# Minibinder variants against a Streptomyces DUF317 domain-containing protein

Target sequence: MSAVTESIEQTFISPGYLAGSGDPAWVTVPLRRASGWSTAGDPLVPRVILTSPDQLAQLRIAPDPDPAEPWWSLRHAHHGDQRAWEITFDAQTPVEIIAAVTDTFTAPAPPPTASVDPYGPLRAAGWHAPRHHDGLTSPKGMSSPNGLARVDRIVDESGRSAGWVVETSVHHLPAIWRAYVDGNTPSHVTSALFGALADTAPLVRHPHRVPSLAVTHGSTSTRQVSAESVAFALRDRTTALAQRNSAWPPSAPPAPPHAPTPRRTR

Starting binder: SLEELIEFLREQLDSEEEVQRKLKEIYEIYSSEEADDLARERKGAGFSDEARMKIHVYYIVLEDAFEERYGR

The two are predicted to dock like this:
């Protein structure tokens, strides 16, 4: 007669930046299938380079057992008035945070002409300037409300901005993961990274893939979800991005702020 | 290790294409939640994040090699 709808357990993890890496296909499949990025690599070496159709951007993925070595590098060549830039992410960076960067970078609309304040999304989410022991605030950085994540501005010897470091850590323990953002990175891309970092929506993992530090220092909730919804999540995401990117069928571009991967505004 | 598996396959198979096809089959098996659960039952732990990432990057490169060789 009728069968029980199949369900599987999934663990919801908050804050999302503690969720662990997740499935790299969340980044690589949309780039390849919705944005037309090409691949290069040696099938016997565990490294791949995805290259944008215009040949200006590359995502290099190279797992490394050294926890200090980033697994992800997004590079953009010098082009016109835009100087070259790079963003790197460590192994334990959640793929959803990396995807916010790559989704924004691959959006079909032109980049905004006006600079955006990259700290805006952090302030809106309650992040604050870190305080010294004497109660004075540091102007160079932002800390999460729970103190487990921070963003610090890097300056060069001339005092110019060289970029940002994102770090997640628990007091007295090695950093969980870092990201490095070059100062030439377009401000709307940097803002998308910081917005994803500050996003309070939980990330979802298989219960056996939940990091121990997320259990002890974050909030976790395990519930039954539709097995079908889990199985199709990546396909549905990829389809939505392909629709965002497509000029075919000949129709108007998707509506701005209600699209699954919306264009960021100030 | 995955490197040892690759060397084993190279010794057993006649061509690089056959090695790549077999690795794709292995990736599809090991990336499923069922395979990770089975490994946990046998070993007490699933595959590491490093192993899963290595298998994923091998799969991407092999998929493109298959498409290029078969006229895509």
């Amino acid at each position: 007669m009728s069968a029980v709808t199949e369900s599987i357990e999934q663990t919801f993890i908050s804050p999302g930046y503690l969720a662990g890496s997740g499935d790299p296909a969340w980044v690589t499949v949309p780039l390849r299938r919705a944005s037309g990025w090409s691949t290069a690599g040696d099938p016997l070496v565990p490294r791949v380079i995805l290259t944008s159709p215009d040949q200006l951007a590359q995502l290099r993925i190279a797992p490394d057992p050294d926890p200090a070595e980033p697994w992800w590098s997004l590079r953009h060549a010098h082009h016109g008035d835009q100087r070259a830039w790079e963003i790197t992410f460590d192994a334990q960076t959640p793929v959803e945070i990396i995807a916010a960067v790559t989704d924004t970078f691959t959006a079909p609309a032109p980049p905004p002409t006006a600079s955006v304040d990259p700290y805006g999304p952090l302030r809106a989410a309650g992040w604050h300037a870190p305080r010294h022991h004497d109660g004075l605030t540091s102007p160079k950085g932002m800390s999460s409300p729970n103190g487990l994540a921070r963003v610090d501005r890097i300056v060069d010897e001339s005092g110019r901005s060289a970029g940002w470091v994102v770090e997640t850590s628990v007091h007295h323990l090695p950093a969980i993961w870092r990201a490095y953002v070059d100062g030439n990175t377009p401000s709307h891309v940097t803002s998308a990274l910081f917005g994803a970092l500050a996003d309070t929506a939980p990330l979802v993992r298989h219960p056996h893939r939940v990091p121990s530090l997320a259990v002890t220092h974050g909030s976790t909730s395990t519930r039954q979800v539709s097995a079908e919804s889990v199985a199709f999540a990546l396909r549905d995401r990829t389809t939505a991005l392909a629709q965002r990117n497509s000029a075919w069928p000949p129709s108007a571009p998707p509506a701005p702020p209600h699209a699954p991967t919306p264009r960021r505004t100030r | 290790s995955l490197e040892e598996l690759i060397e084993f396959l190279r010794e057993q198979l006649d061509s690089e294409e056959e090695v790549q096809r077999k690795l794709k089959e292995i990736y599809e098996i090991y990336s499923s939640e069922e395979a990770d659960d089975l490994a946990r039952e046998r070993k007490g732990a699933g595959f590491s994040d490093e192993a899963r990432m290595k298998i994923h990057v091998y799969y991407i490169v092999l998929e493109d090699a298959f498409e290029e060789r078969y006229g895509r």

All structures and binding effects here come from assessing modelled interfaces, so they are computed rather than measured.

## Helix 4 and neighbouring binder positions

Carrying leucine in place of Glu33 and lysine in place of Asp64, the binder forms a complex predicted to be about as stable as the starting one. Loop residue 33 loses its contact with target His206. On helix 4, Lys64 still rests against target Thr39 but gives up the aspartate's hydrogen bond to it and the salt bridge to target Arg32. The pose shifts, and new contacts, including a salt bridge from binder Asp37 to target Arg209, may offset these losses. The starting design remains the current lead.

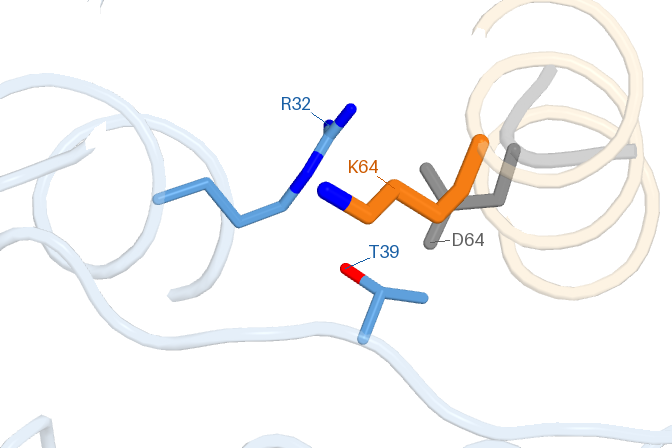
Lysine in place of binder Asp64 near target Arg32 and Thr39, with the old side chain gray, the new one orange and target residues blue. In every panel, a dashed line is a polar contact in that particular model; only those that persist from model to model count as bonds in the text.

In the predictions, glutamine in place of Asp49, lysine in place of Glu50 and methionine in place of His56 appear to compromise binding severely. In the current lead, all three helix 4 residues meet the target: Asp49 pairs with its Arg209 and hydrogen-bonds to its Gln92, Glu50 lies against its Pro65 and Trp71, and His56 hydrogen-bonds to its Thr28. Disrupting these polar interactions could explain the drop, but the variant has no reliable placement to inspect.

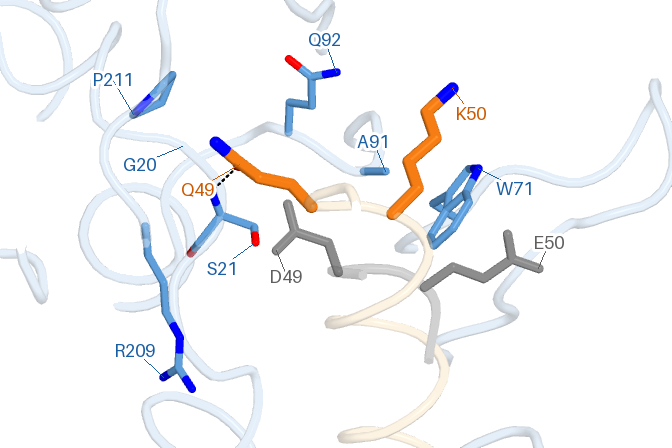
Glutamine and lysine in place of binder Asp49 and Glu50, near target Trp71, Gln92 and Arg209.

For histidine in place of Gln20, glutamate in place of Ser48 and leucine in place of Lys54, the predicted change in binding is a large decrease. Before the replacements, Gln20 on helix 2 has no lasting target contact, loop residue Ser48 grazes target Arg209, and Lys54 on helix 4 lies against target Pro46 and Pro63. Branched leucine may fit those prolines less well than lysine's flexible chain, though the pose is uncertain and the effects cannot be separated.

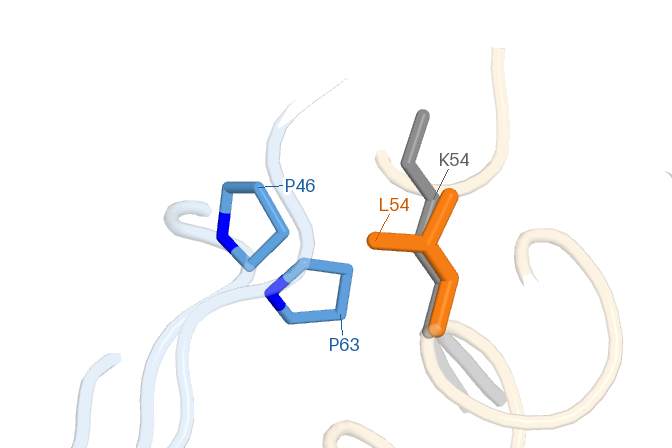
Leucine in place of binder Lys54, beside target Pro46 and Pro63.

The binder is altered by tryptophan in place of Arg10, phenylalanine in place of Met53 and tyrosine in place of Leu62. Its predicted grip is greatly loosened. Arg10 on helix 1 and Leu62 on helix 4 originally touch target Leu44 and Pro43, respectively, while Met53 sits among target Pro24, Ile61, Pro63, Trp71 and Trp72. A rigid ring may crowd this hydrophobic pocket, but without a dependable pose, any of the new aromatics could be responsible.

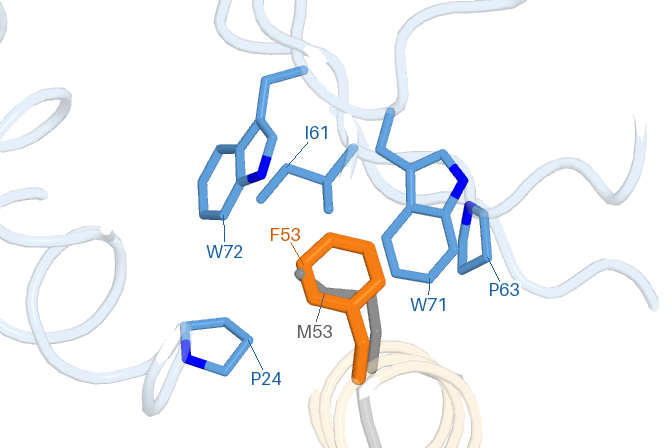
Phenylalanine in place of binder Met53, among target Pro24, Ile61, Pro63, Trp71 and Trp72.

With isoleucine in place of Glu50 as the only replacement, the modelled complex appears less stable than the current lead's. The glutamate lies against target Pro65 and Trp71, yet a more hydrophobic residue leaves the binder's position unresolved. Isoleucine branches close to the backbone, which may be awkward so early in helix 4.

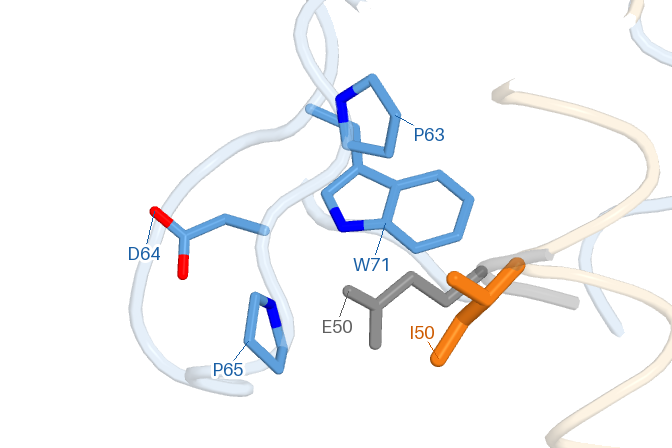
Isoleucine in place of binder Glu50, near target Pro63, Asp64, Pro65 and Trp71.

Aspartate in place of Glu50, together with valine in place of Glu63, is predicted to weaken binding greatly. Aspartate keeps the charge but has less reach toward target Pro65 and Trp71. Valine, late in helix 4, cannot form Glu63's salt bridges with target Arg32 and Arg33. Either could matter, and no trustworthy pose emerges.

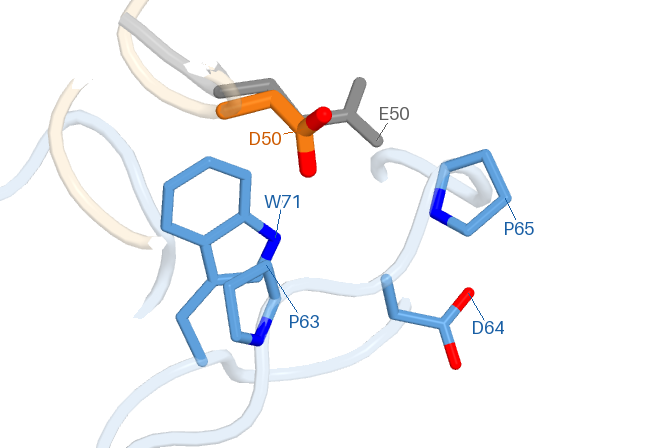
Aspartate in place of binder Glu50, near target Pro63, Asp64, Pro65 and Trp71.

## Helices 3 and 4 and their adjoining loops

The computed effect of threonine in place of Asp37 and glutamine in place of Arg52 is a decrease in binding. Asp37 on helix 3 only brushes target His206 and His208, and Arg52 on helix 4 sits near the like charge of target Arg209. Removing that repulsion would seem helpful, so the old contacts do not explain the result, and the new ones cannot be assigned reliably.

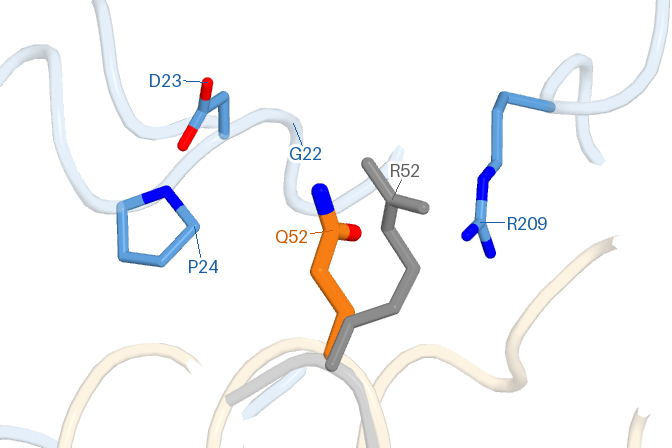
Glutamine in place of binder Arg52, near target Gly22, Asp23, Pro24 and Arg209.

The binder takes asparagine in place of Asp37, proline in place of Glu50 and phenylalanine in place of Glu63. Its modelled hold becomes far weaker, with no well-defined pose. Proline constrains the backbone near target Pro65 and Trp71, and phenylalanine removes the charge that pairs with target Arg32 and Arg33. Both are plausible costs, but neither is tested alone.

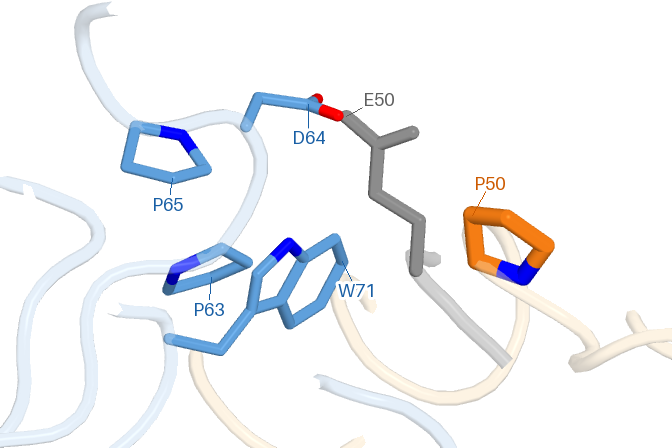
Proline in place of binder Glu50, near target Pro63, Asp64, Pro65 and Trp71.

Carrying leucine in place of Asp37, glutamine in place of Glu41 and valine in place of Ala45, the binder forms a complex predicted to be far more stable. The pose shifts, and position 37, previously at the margin, now nestles against target Asp23, Trp26, Val230 and Leu234, with a backbone hydrogen bond to target Ala231. This largely nonpolar patch plausibly suits leucine better than aspartate.

Further along helix 3, where Glu41 had no regular partner, Gln41 hydrogen-bonds to target Gln10 and touches target His206. Val45, in the following loop, only skims target Arg209. Some contacts disappear, including that of binder Glu33 with target His206. No single replacement can be credited, and all three pass into the new current lead.

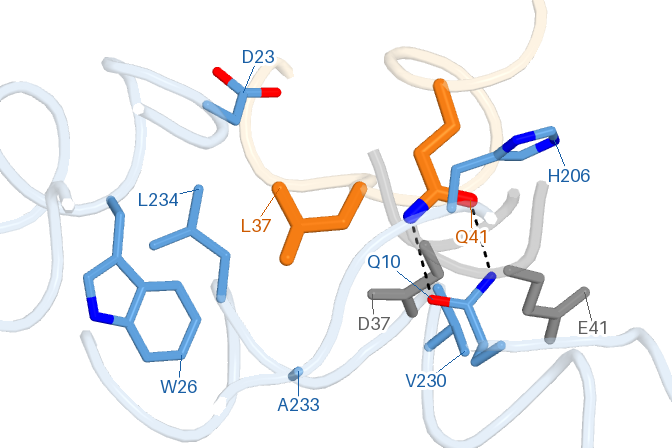
Leucine and glutamine in place of binder Asp37 and Glu41, with the old binder laid onto the new pose, near target Gln10, Trp26, His206, Val230 and Leu234.

According to the modelling, serine in place of Gly44 and tyrosine in place of Asp49 sharply compromise binding. Both original residues engage target Arg209, Gly44 through its backbone at the end of helix 3 and Asp49 through a salt bridge. Tyrosine removes the charge and adds considerable bulk, which may not fit here. The variant cannot be placed with confidence, and the serine may also contribute.

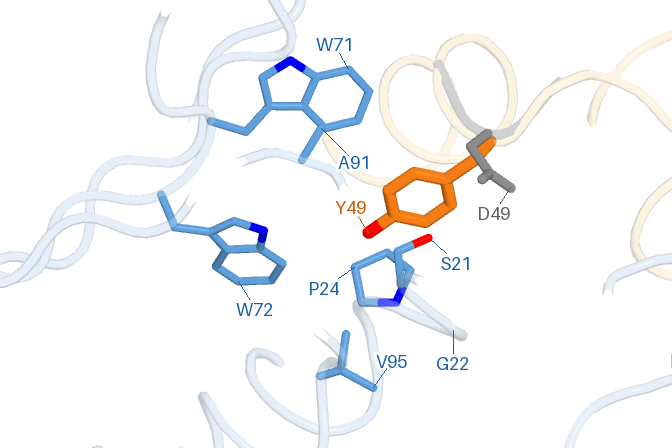
Tyrosine in place of binder Asp49, near target Ser21, Pro24, Trp71 and Trp72.

For phenylalanine in place of Gly44 and alanine in place of Val45, the predicted change in binding is a large increase. Phe44 keeps the backbone hydrogen bond to target Arg209, which Ala45, like the valine, hardly reaches. Binder Glu4 and Lys54 lose touch with target Leu44 and Pro46, respectively, so the contacts do not account for the gain. Replacing a flexible glycine may steady helix 3, although the return to alanine could matter too. This variant becomes the current lead.

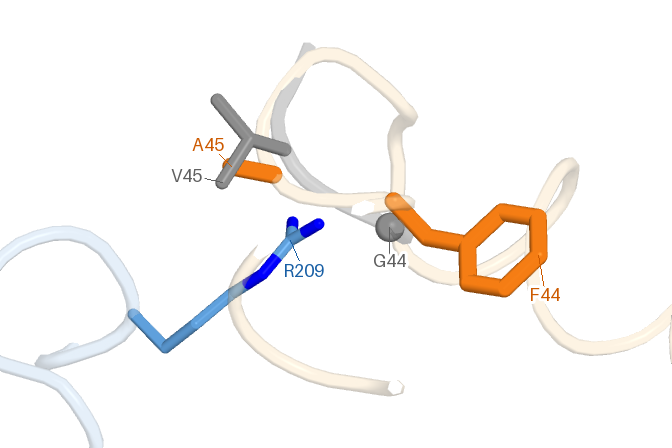
Phenylalanine and alanine in place of binder Gly44 and Val45, beside target Arg209.

The binder is changed by glycine in place of Ala35, valine in place of Leu37 and leucine in place of Glu63. Its grip is predicted to loosen greatly. Loop residue 35 goes from resting on target Leu234 to merely grazing it. Val37 retains target Val230, Leu234 and the backbone bond to Ala231, but no longer reaches target Asp23 or Trp26. Position 63 has only marginal contact with target Arg32 either way, so thinner packing around the start of helix 3 seems the likelier cause.

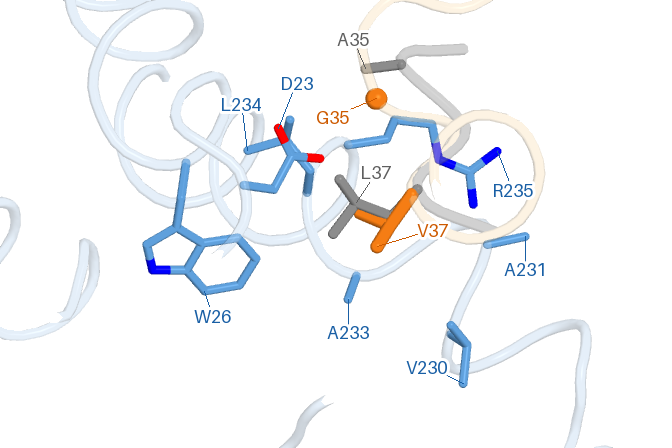
Valine and glycine in place of binder Leu37 and Ala35, near target Asp23, Trp26, Val230 and Leu234.

## Helix 1

With alanine in place of Glu4, the computed complex appears more stable than the current lead's. The glutamate has no persistent target contact, whereas Ala4 sits against target Leu44. Binder Lys54, Tyr58 and Leu62 also gain contacts with target Pro46, Val45 and Pro43, respectively. A small, uncharged side chain probably lets this hydrophobic target loop settle against helices 1 and 4. Ala4 is carried forward in the current lead.

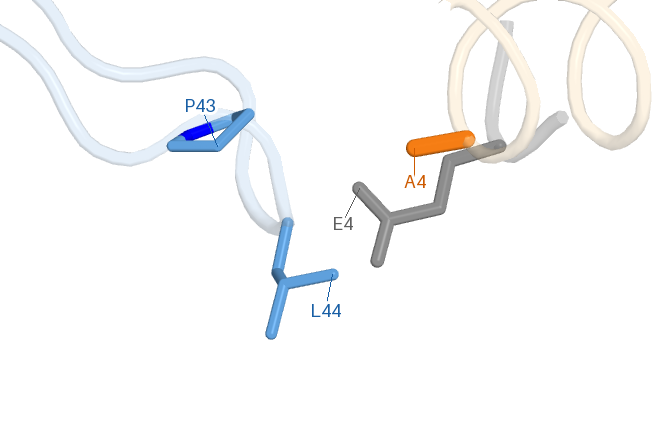
Alanine in place of binder Glu4, beside target Pro43 and Leu44.

## Helix 4, helix 3 and the loop before it

In the predictions, serine in place of both Asp36 and Asp49 appears roughly neutral. Loop residue 36 draws back from target Ala231, and Ser49 exchanges the salt bridge with target Arg209 for a hydrogen bond to target Ser21. Binder Glu34 also trades its salt bridge with target Arg235 for contact with target Phe232. These exchanges may balance, and the current lead stays.

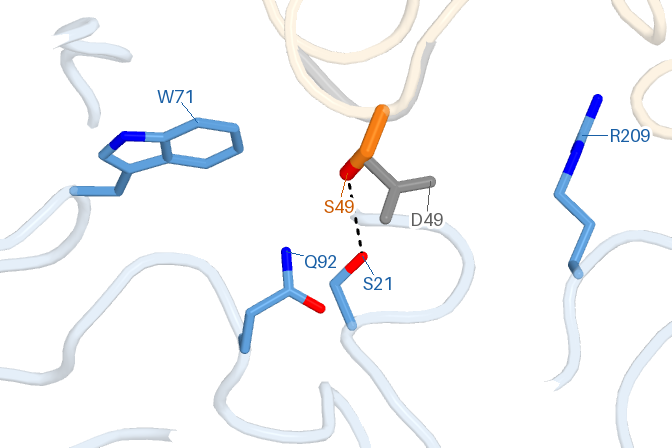
Serine in place of binder Asp49, near target Ser21, Trp71, Gln92 and Arg209.

For aspartate in place of Glu34 and leucine in place of Met53, computed binding shows essentially no change. In the loop, Asp34 touches target Phe232 instead of pairing with target Arg235. Leu53 keeps methionine's contacts with target Pro24, Ile61, Pro63 and Trp71 but loses Trp72, suggesting that the pocket accepts another aliphatic residue of similar size. Neither replacement is kept.

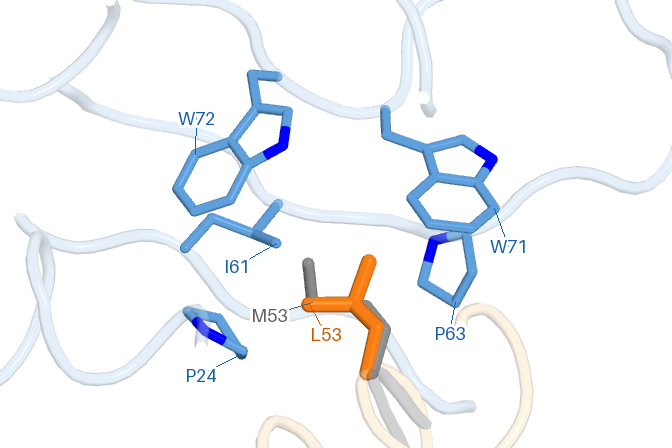
Leucine in place of binder Met53, among target Pro24, Ile61, Pro63, Trp71 and Trp72.

The binder receives methionine in place of Arg40, alanine in place of Glu50 and leucine in place of Ile60. Its predicted grip stays about as it was. On helix 3, Met40 swaps a salt bridge with target Asp23 for packing against target Asp23, Ala25 and Leu234. On helix 4, Ala50 keeps target Trp71 but loses Pro65, while Leu60 keeps target Thr28 and Val48 and meets Arg32 instead of Thr39. Gains and losses may cancel, and the current lead is unchanged.

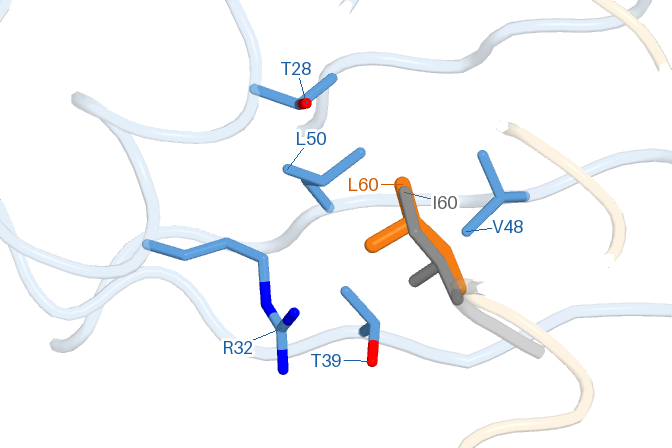
Leucine in place of binder Ile60, near target Thr28, Arg32, Thr39 and Val48.

## The whole interface

The best design overall has alanine in place of Glu4, leucine in place of Asp37, glutamine in place of Glu41 and phenylalanine in place of Gly44. Its interface is modelled with confidence, and it is predicted to bind far better than the start.

Final binder: SLEALIEFLREQLDSEEEVQRKLKEIYEIYSSEEADLLARQRKFAGFSDEARMKIHVYYIVLEDAFEERYGR

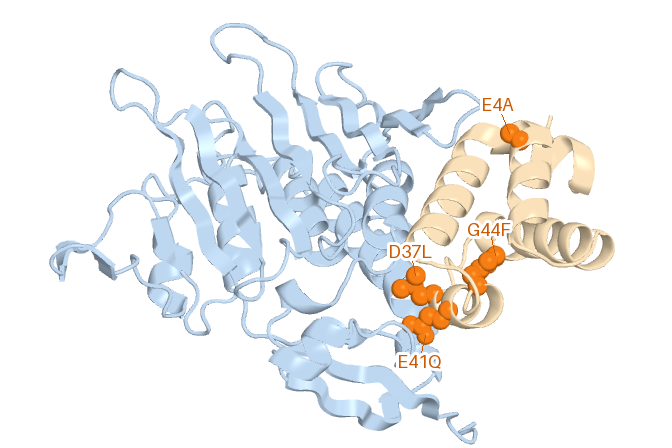
The whole final complex, with the target pale blue, the binder pale orange and side chains that differ from the start as orange spheres.

The predictions favor a largely hydrophobic face on binder helix 4. Methionine, or apparently leucine, at position 53 fills the pocket by target Pro24 and Trp71, while binder Val57, Tyr58, Ile60, Val61 and Leu62 cover the surface around target Pro43 to Val48. A small nonpolar residue at binder position 4 complements target Leu44. At the edges, binder His56 hydrogen-bonds to target Thr28, and binder Glu63 pairs with target Arg32.

On helix 3, the favored design has leucine at 37, long enough to reach target Trp26, with Leu38 against target Val230 and Ala231. It also has glutamine at 41 to hydrogen-bond with target Gln10, and phenylalanine at 44 followed by alanine, although these replacements are only assessed in combination. The salt bridges of binder positions 34, 40 and 49 appear exchangeable when other contacts take their place.

The clearest thing to avoid is isoleucine at binder position 50, which lowers predicted binding on its own in the starting design. With less certainty, because they come bundled with other replacements, the predictions also disfavor aromatics at 49 and 53, leucine at 54, methionine at 56, hydrophobic residues at 63 and smaller side chains at 35 and 37.